# Changing a nanobody's interface with a cold shock domain protein

The starting design is a nanobody (VHH) modelled against a cold shock domain-containing protein from Piscirickettsiaceae. Each effect reported here rests on how a model rates the interface, so structures and outcomes alike are computed, not measured.

Target sequence: MKNMKFQGKVLNWNDEKGFGFVEPNGGGKRAFVHIKAFKPRSRRPVNGEIIVYELVQDNNNRYKAENIQFARDARHLKKRSQAKKRQSLG

Starting nanobody: QVQLVESGGALVQPGGSLRLSCAASGFTVSERIMRWYRQAPGKEREWVAGMTADGGLASYEDSVKGRFTISRDDARNTVYLQMNSLKPEDTAVYYCNVNLNRDYWGQGTQVTVSS

The predicted pose of the binder on its target:
């Protein structure tokens, strides 16, 4: 893993404008979520959905989520990565 | 203006402990996300641990969970990485990081875990 990761729940998703927030698991300050920060081929989020994301802080100290994946899709990608690692070692 | 200075790296035996320090200047550590990275020879720099500004919520890379603890001392403007149960795989140069308008890095401190 190259970057800091968090997991949290999507809140207040405005599907028309393509943004909302994520509330981190374990509490803490919410981060802004924009639809463009999702990995390519991502489906659209709904409120309550769990996402995995990199946390960044802008020049105004506001939190933003980047490189977002759905927790379900992240589990799928991790499974494929483990298969490739086993294949390259073998 | 912005400066990060890591210290505390040493040679230790497997199973040993070390505490790294990152003294920061030019910004307030309690207002920013602070991160530790490491880089082993021939490998990419990888994230190790991070801490949010407000609640001090910490996140860790899977291989160090339960062994490493990030903390900070706001009065000293310093971030720490307590490393316990060290393994040879933890051998690396450890870097402190903050992103303000860009990523800032310290010079790094060498940690070597060997018999």
């Amino acid at each position: 893993m190259k970057n800091m990761k968090f997991q949290g729940k999507v809140l207040n998703w405005n599907d028309e404008k393509g943004f909302g927030f994520v509330e981190p698991n374990g509490g803490g300050k919410r981060a802004f979520v924009h639809i463009k920060a999702f990995k390519p081929r991502s489906r659209r989020p709904v409120n309550g959905e769990i996402i995995v994301y990199e946390l960044v802080q802008d020049n105004n100290n506001r939190y933003k989520a980047e490189n977002i994946q759905f927790a379900r899709d992240a589990r799928h990608l991790k499974k494929r990565s483990q298969a490739k690692k086993r294949q390259s070692l073998g | 203006q912005v400066q990060l200075v890591e210290s505390g790296g040493a040679l230790v035996q497997p199973g040993g402990s070390l505490r790294l320090s990152c003294a920061a200047s030019g910004f307030t550590v309690s207002e920013r996300i602070m991160r530790w990275y490491r880089q082993a020879p021939g490998k990419e720099r990888e994230w190790v641990a991070g801490m949010t500004a407000d609640g001090g919520l910490a996140s860790y890379e899977d291989s160090v969970k339960g062994r490493f603890t990030i903390s900070r001392d706001d009065a000293r403007n310093t971030v720490y990485l307590q490393m316990n149960s060290l393994k040879p795989e933890d051998t690396a140069v450890y870097y402190c990081n903050v992103n303000l308008n860009r990523d800032y890095w310290g010079q790094g401190t060498q940690v070597t875990v060997s018999s």

Residues are numbered sequentially along each chain, without an antibody numbering scheme.

The nanobody's CDR1 lies along the target strand from Leu55 to Asp58, with Ile33 nestled among the target's Met4, Leu55, Val56, Gln57 and Tyr63. In CDR2, Thr52, Leu57 and Ser59 gather around the target's Phe6. Framework residues Tyr37 and Trp47 meet the target's N-terminal segment, and Asp62 forms a salt bridge with the target's Lys78.

Each variant is made from the running best and compared with it, beginning with this design.

## R32Q/G50F

R32Q/G50F comes out far behind in the prediction. In CDR1, Arg32 hydrogen-bonds to the target's Asn61 and the backbone of Gln57 and Asp58, while Gly50 in CDR2 only grazes the target's Met4. Glutamine shortens the reach of the first, and phenylalanine adds bulk at the second. The model cannot place the variant reliably, and either change could be responsible.

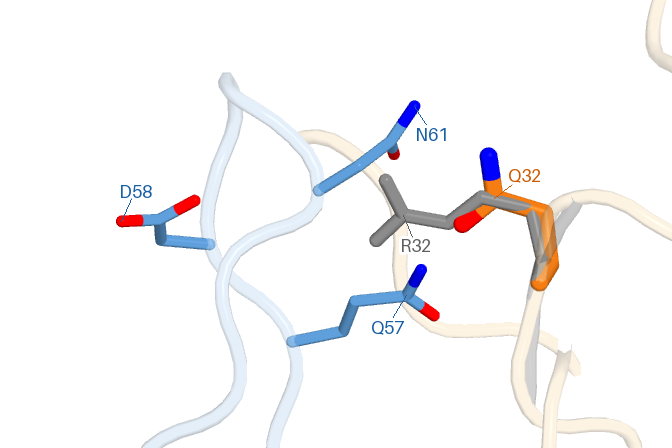
R32Q, overlaid on the earlier pose near Gln57, Asp58 and Asn61, with the old side chain gray, the new one orange and target residues blue. These views use one predicted model apiece and draw its polar contacts as dashes; some don't hold up in repeat predictions, and the text doesn't count them.

## G50A

G50A alone is predicted to bind worse. It adds just a methyl group beside the target's Met4, yet the pose becomes uncertain. The site may have no spare room, or it may depend on glycine's backbone freedom.

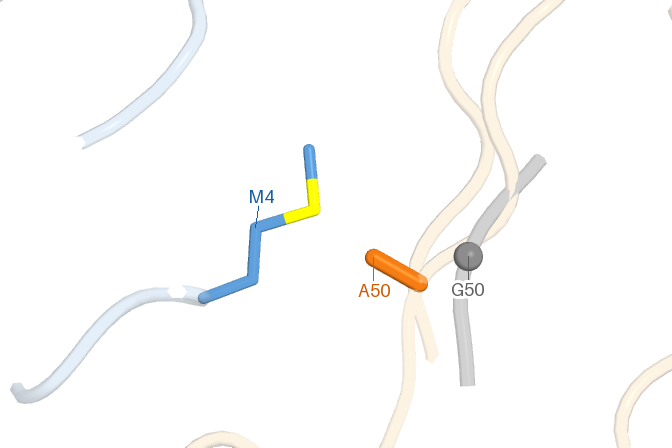
G50A beside the target's Met4.

## A53S

With A53S, predicted binding is essentially unchanged. This CDR2 residue keeps its backbone hydrogen bond to the target's Tyr63, and the new hydroxyl bonds to Tyr63 too. Elsewhere, Asp62 loses its salt bridge to the target's Lys78. With no net gain, the starting design remains the running best.

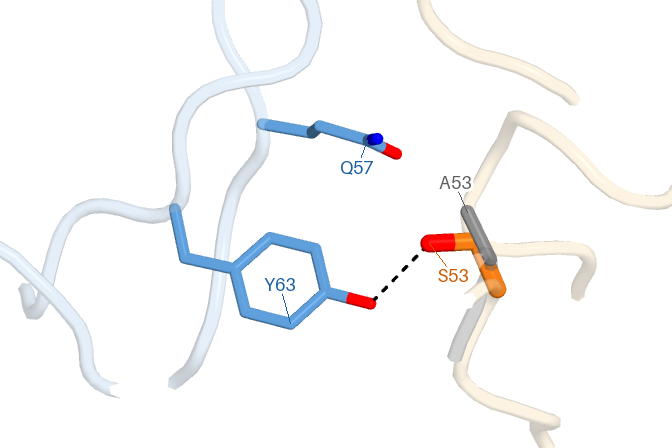
A53S with the target's Gln57 and Tyr63.

## I33H/N101K

I33H/N101K comes out ahead in the prediction and becomes the running best. His33 keeps most of isoleucine's packing and the backbone bond to the target's Gln57, giving up Val56 but adding a hydrogen bond to Tyr63. A ring that can both pack and bond plausibly suits this partly polar patch.

In CDR3, Asn101 only brushes the target's Asn59, whereas Lys101 rests against it and makes a backbone hydrogen bond. The binder's Arg35 also moves from the target's Leu55 backbone to Asn3, and Tyr37 from Asn3 to the Lys2 backbone. The credit cannot be divided between the two changes.

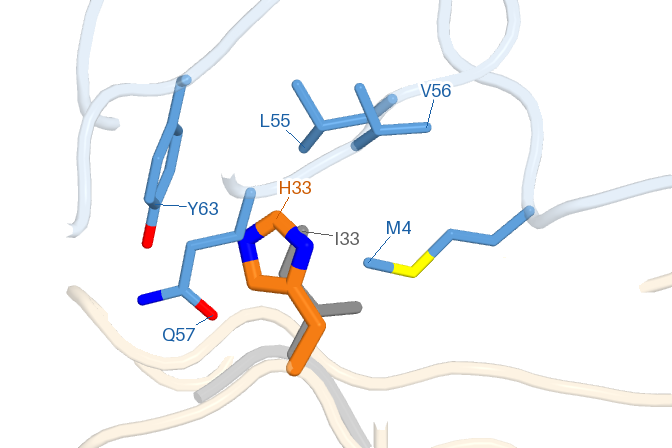
I33H among the target's Met4, Leu55, Val56, Gln57 and Tyr63.

## G50K/T52I

G50K/T52I is far less likely to bind, by the model, and has no dependable pose. Lysine puts a long, charged chain beside the target's Met4, while isoleucine enlarges the threonine that sits against Phe6. Given the G50A result, position 50 is suspect, though T52I may contribute.

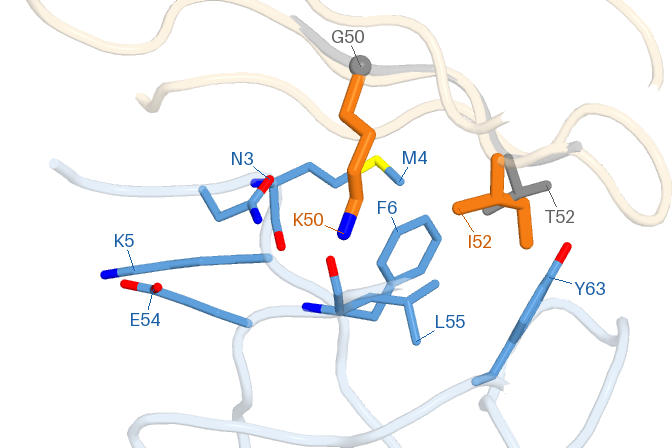
T52I and G50K on the earlier pose, near target residues including Met4, Phe6, Leu55 and Tyr63.

## G50N/S59G

Predicted binding is sharply reduced by G50N/S59G. Ser59 in CDR2 touches the target's Phe6 and hydrogen-bonds to the Lys5 backbone. Glycine removes that side chain, while asparagine may crowd position 50. No convincing pose remains to tell the effects apart.

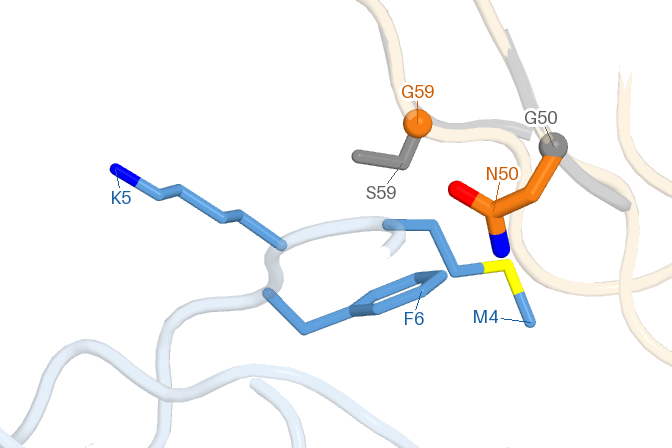
S59G and G50N on the earlier pose, with the target's Met4, Lys5 and Phe6.

## T52M

T52M is predicted to be very harmful, leaving the complex without a settled arrangement. Threonine is short and branched, and lies directly against the target's Phe6. Methionine is more hydrophobic, but its length probably exceeds the space available.

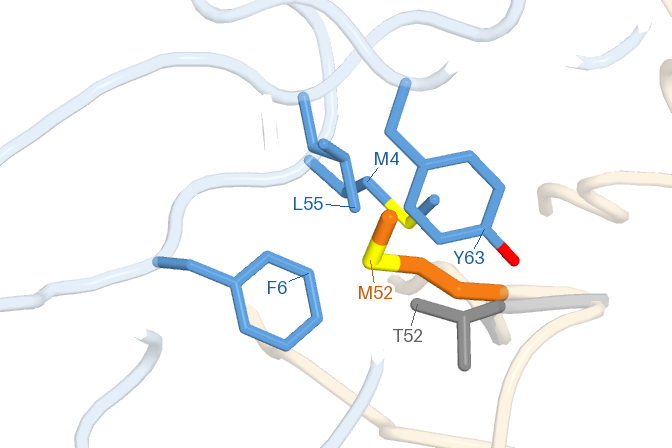
T52M on the earlier pose, among the target's Met4, Phe6, Leu55 and Tyr63.

## L57W

L57W is predicted to bind much worse. In the running best, Leu57 of CDR2 only skims the target's Phe6 and the loop from Gly26 to Gly28. Such light contact can look like room to grow, but the model finds no trustworthy placement with tryptophan. Its rigid indole may be too large for this edge.

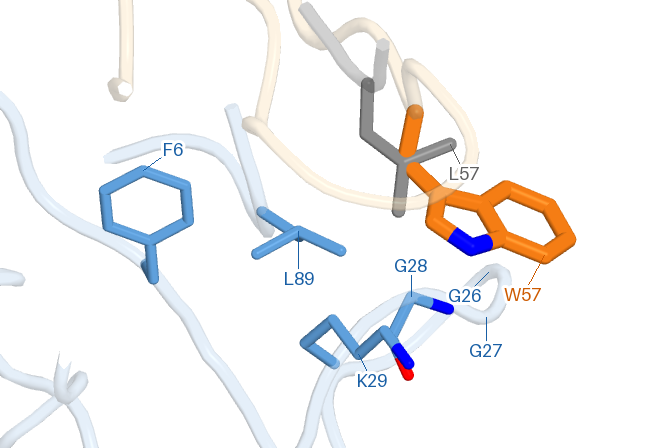
L57W near target residues including Phe6, Gly26, Gly27, Gly28 and Lys29.

## D54F

D54F falls far behind in the prediction. Asp54 in CDR2 leans on the target's Lys29 and makes a backbone hydrogen bond to Tyr63. Phenylalanine swaps a small acid for a large nonpolar ring next to a positive charge, which may be why the pose is no longer well defined.

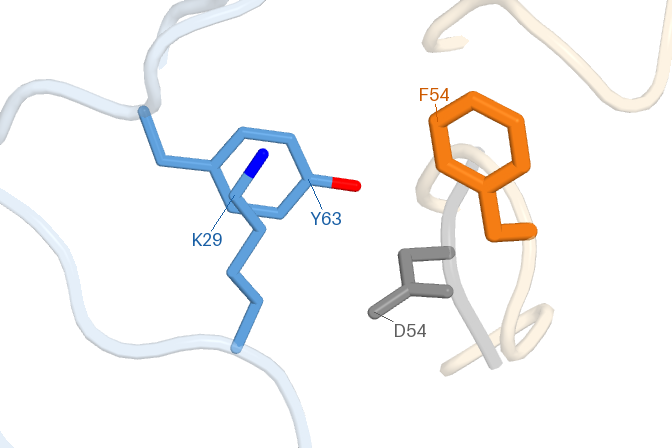
D54F on the earlier pose, with the target's Lys29 and Tyr63.

## D54N

With D54N, predicted binding is reduced. Asparagine keeps aspartate's size but drops its charge, and it loses both the contact with the target's Lys29 and the backbone bond to Tyr63. His33 also loses its bond to Tyr63, although Leu57 settles against Phe6. Together with D54F, this suggests that the carboxylate helps position the loop.

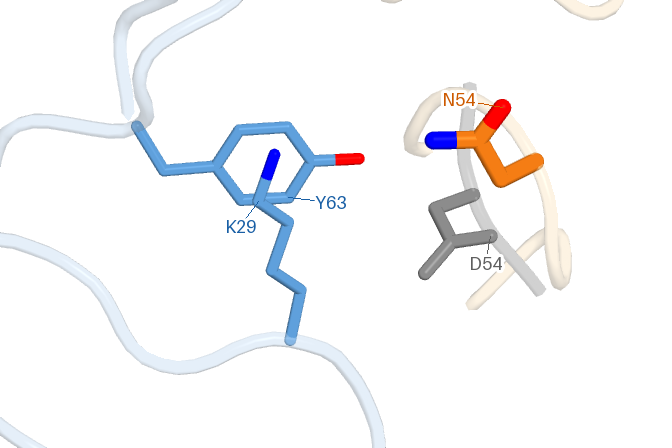
D54N with the target's Lys29 and Tyr63.

## R32Y/G50H

By the model, R32Y/G50H is much less likely to bind. Tyrosine is unlikely to reproduce arginine's bonds to the target's Gln57, Asp58 and Asn61, and histidine brings a ring close to Met4. The pose is unresolved, and because Gly50 changes again, the cost of replacing Arg32 remains unknown.

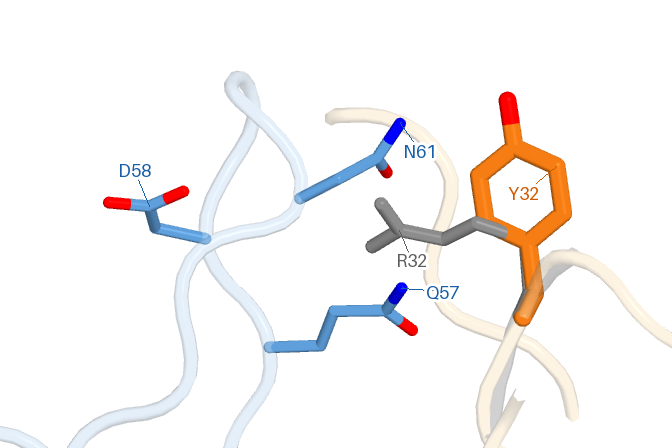
R32Y on the earlier pose, near the target's Gln57, Asp58 and Asn61.

## E31Y/L57G

E31Y/L57G is predicted to be strongly harmful and yields no reliable pose. Glu31 in CDR1 bonds to the target's Gln57 through its backbone, which tyrosine could in principle also do. Glycine at 57 removes the side chain bordering the target's Phe6 and may loosen CDR2. Neither change is tested alone.

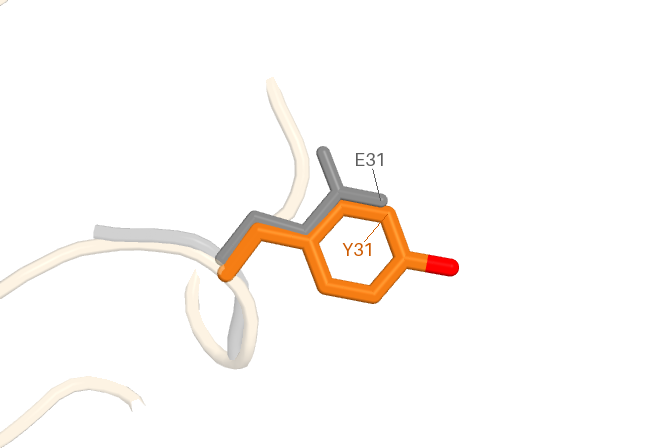
E31Y on the earlier pose, with no target residue close enough to be drawn.

## A58R

A58R is predicted to be harmless, but no better. Like alanine, arginine at this CDR2 position hardly reaches the target's Phe6, so it probably points away. Thr52 and Leu57 gain some packing, while His33 and Lys101 lose their bonds to the target's Tyr63 and Asn59. The running best keeps Ala58.

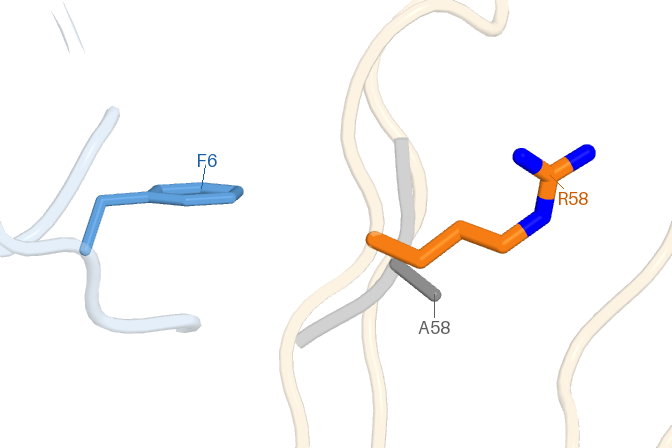
A58R near the target's Phe6.

## R35Y

R35Y comes out about level in the prediction. Arg35 in CDR1 lies against the target's Asn3 and hydrogen-bonds to it, whereas tyrosine rests on Met4, as Thr52 and Ser59 now do too. Nonpolar contact seems to compensate for the lost polar one. The change is not carried forward.

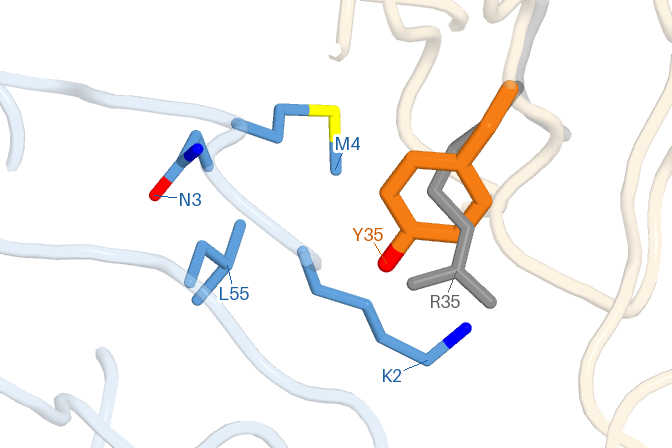
R35Y with the target's Lys2, Asn3, Met4 and Leu55.

## R35K/M51I

R35K/M51I is predicted to bind better and becomes the running best. Lys35 keeps the hydrogen bond to the target's Asn3 with a slimmer side chain. In CDR2, Ile51 is as marginal to the target's Met4 as methionine was. Nearby, Asp54 gains a salt bridge to the target's Lys29, and Leu57 closes on Phe6. The pair may help by adjusting how CDR2 sits, but neither change is isolated.

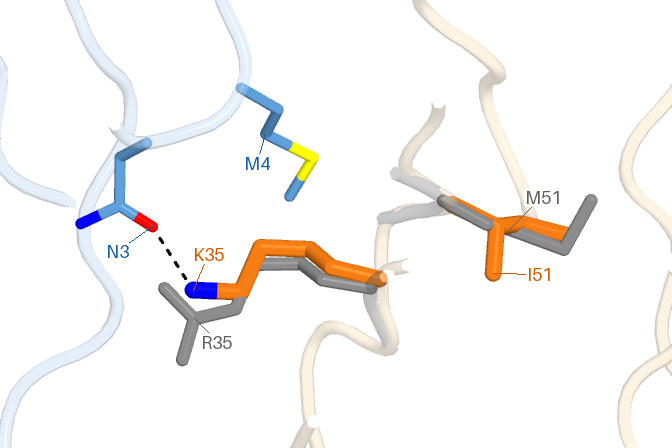
R35K and M51I with the target's Asn3 and Met4.

## G56S

Predicted binding is improved by G56S, which joins the running best. Neither glycine nor serine at this CDR2 position holds a steady contact with the target, so the effect is presumably indirect, perhaps through a stiffer loop. Thr52 and Ala53 now press against the target's Tyr63, and His33 reaches Val56. The gain comes even though Asp54 leaves the target's Lys29 and Lys101 loses its bond to Asn59.

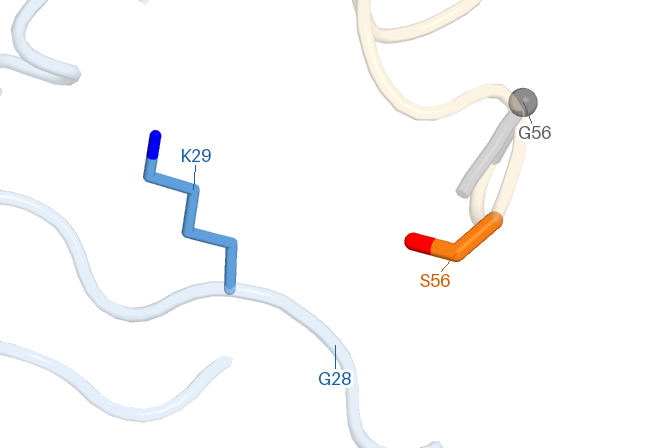
G56S near the target's Gly28 and Lys29.

## E31N/T52L

E31N/T52L comes out well behind in the prediction, by a large margin, and the model cannot settle on a pose. Asparagine could retain the backbone bond from position 31 to the target's Gln57. Leucine, however, must fit where Thr52 meets the target's Phe6 and Tyr63. Crowding would agree with T52M, though E31N cannot be ruled out.

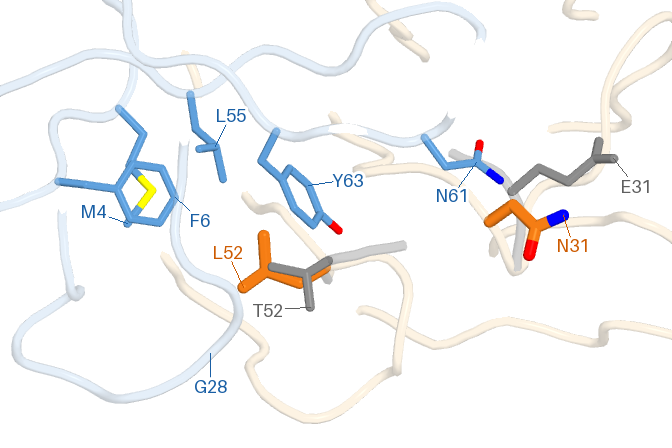
T52L and E31N, with target residues including Met4, Phe6, Asn61 and Tyr63.

## S59A

S59A is predicted to bind far worse, again without a dependable pose. Alanine removes only the hydroxyl from a residue that bonds to the target's Lys5 backbone and touches Phe6. That hydrogen bond therefore appears to be an important anchor, consistent with G50N/S59G.

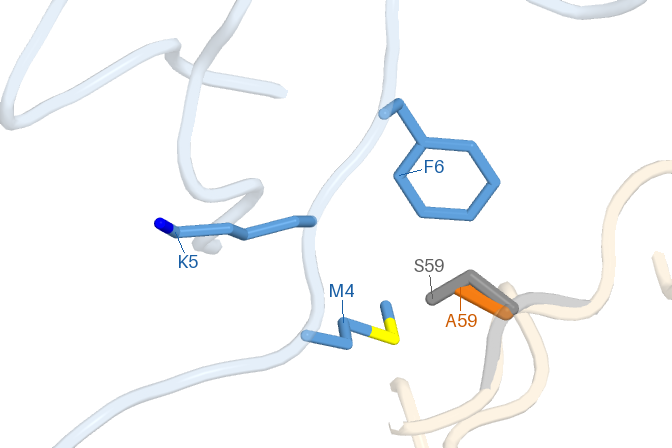
S59A on the earlier pose, with the target's Met4, Lys5 and Phe6.

## The best design and what the target wants

The best design carries I33H/R35K/M51I/G56S/N101K. It is predicted to bind far better than the start, and the model is confident of its interface.

Final nanobody: QVQLVESGGALVQPGGSLRLSCAASGFTVSERHMKWYRQAPGKEREWVAGITADGSLASYEDSVKGRFTISRDDARNTVYLQMNSLKPEDTAVYYCNVNLKRDYWGQGTQVTVSS

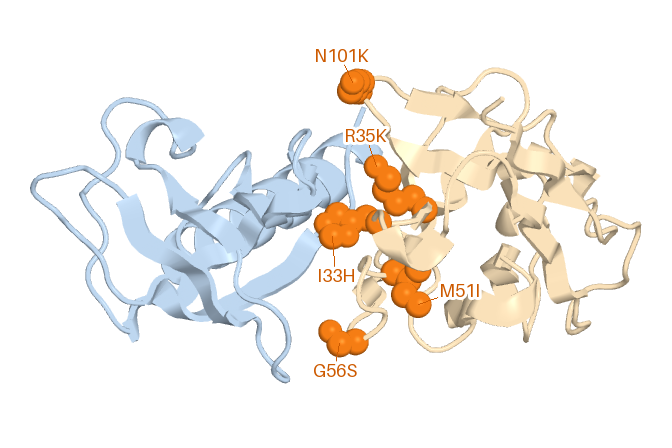
The final complex, with the target pale blue, the binder pale orange and the changed side chains as orange spheres.

The predictions favor a CDR1 that follows the target strand around Gln57, with backbone bonds from Glu31 and His33 and polar contacts from Arg32. Histidine suits the patch around the target's Met4, Leu55 and Tyr63, although it arrived together with Lys101. Position 35 is more permissive, accepting lysine or arginine toward the target's Asn3, or tyrosine against Met4. The framework completes the surface: Tyr37, Arg45, Trp47 and Trp105 meet the target's N-terminal residues, and Asp62 pairs with Lys78.

In CDR2, the predictions favor a compact fit around the target's Phe6 and Tyr63. That means glycine at 50, a short threonine at 52, a small residue at 53, aspartate at 54, a moderately sized leucine at 57 and the serine hydroxyl at 59. Serine at 56 is favored even without a steady contact of its own. The predictions weigh against any side chain at 50, extra bulk at 52 or 57, neutralizing Asp54, and removing the bond from Ser59 to the target's backbone.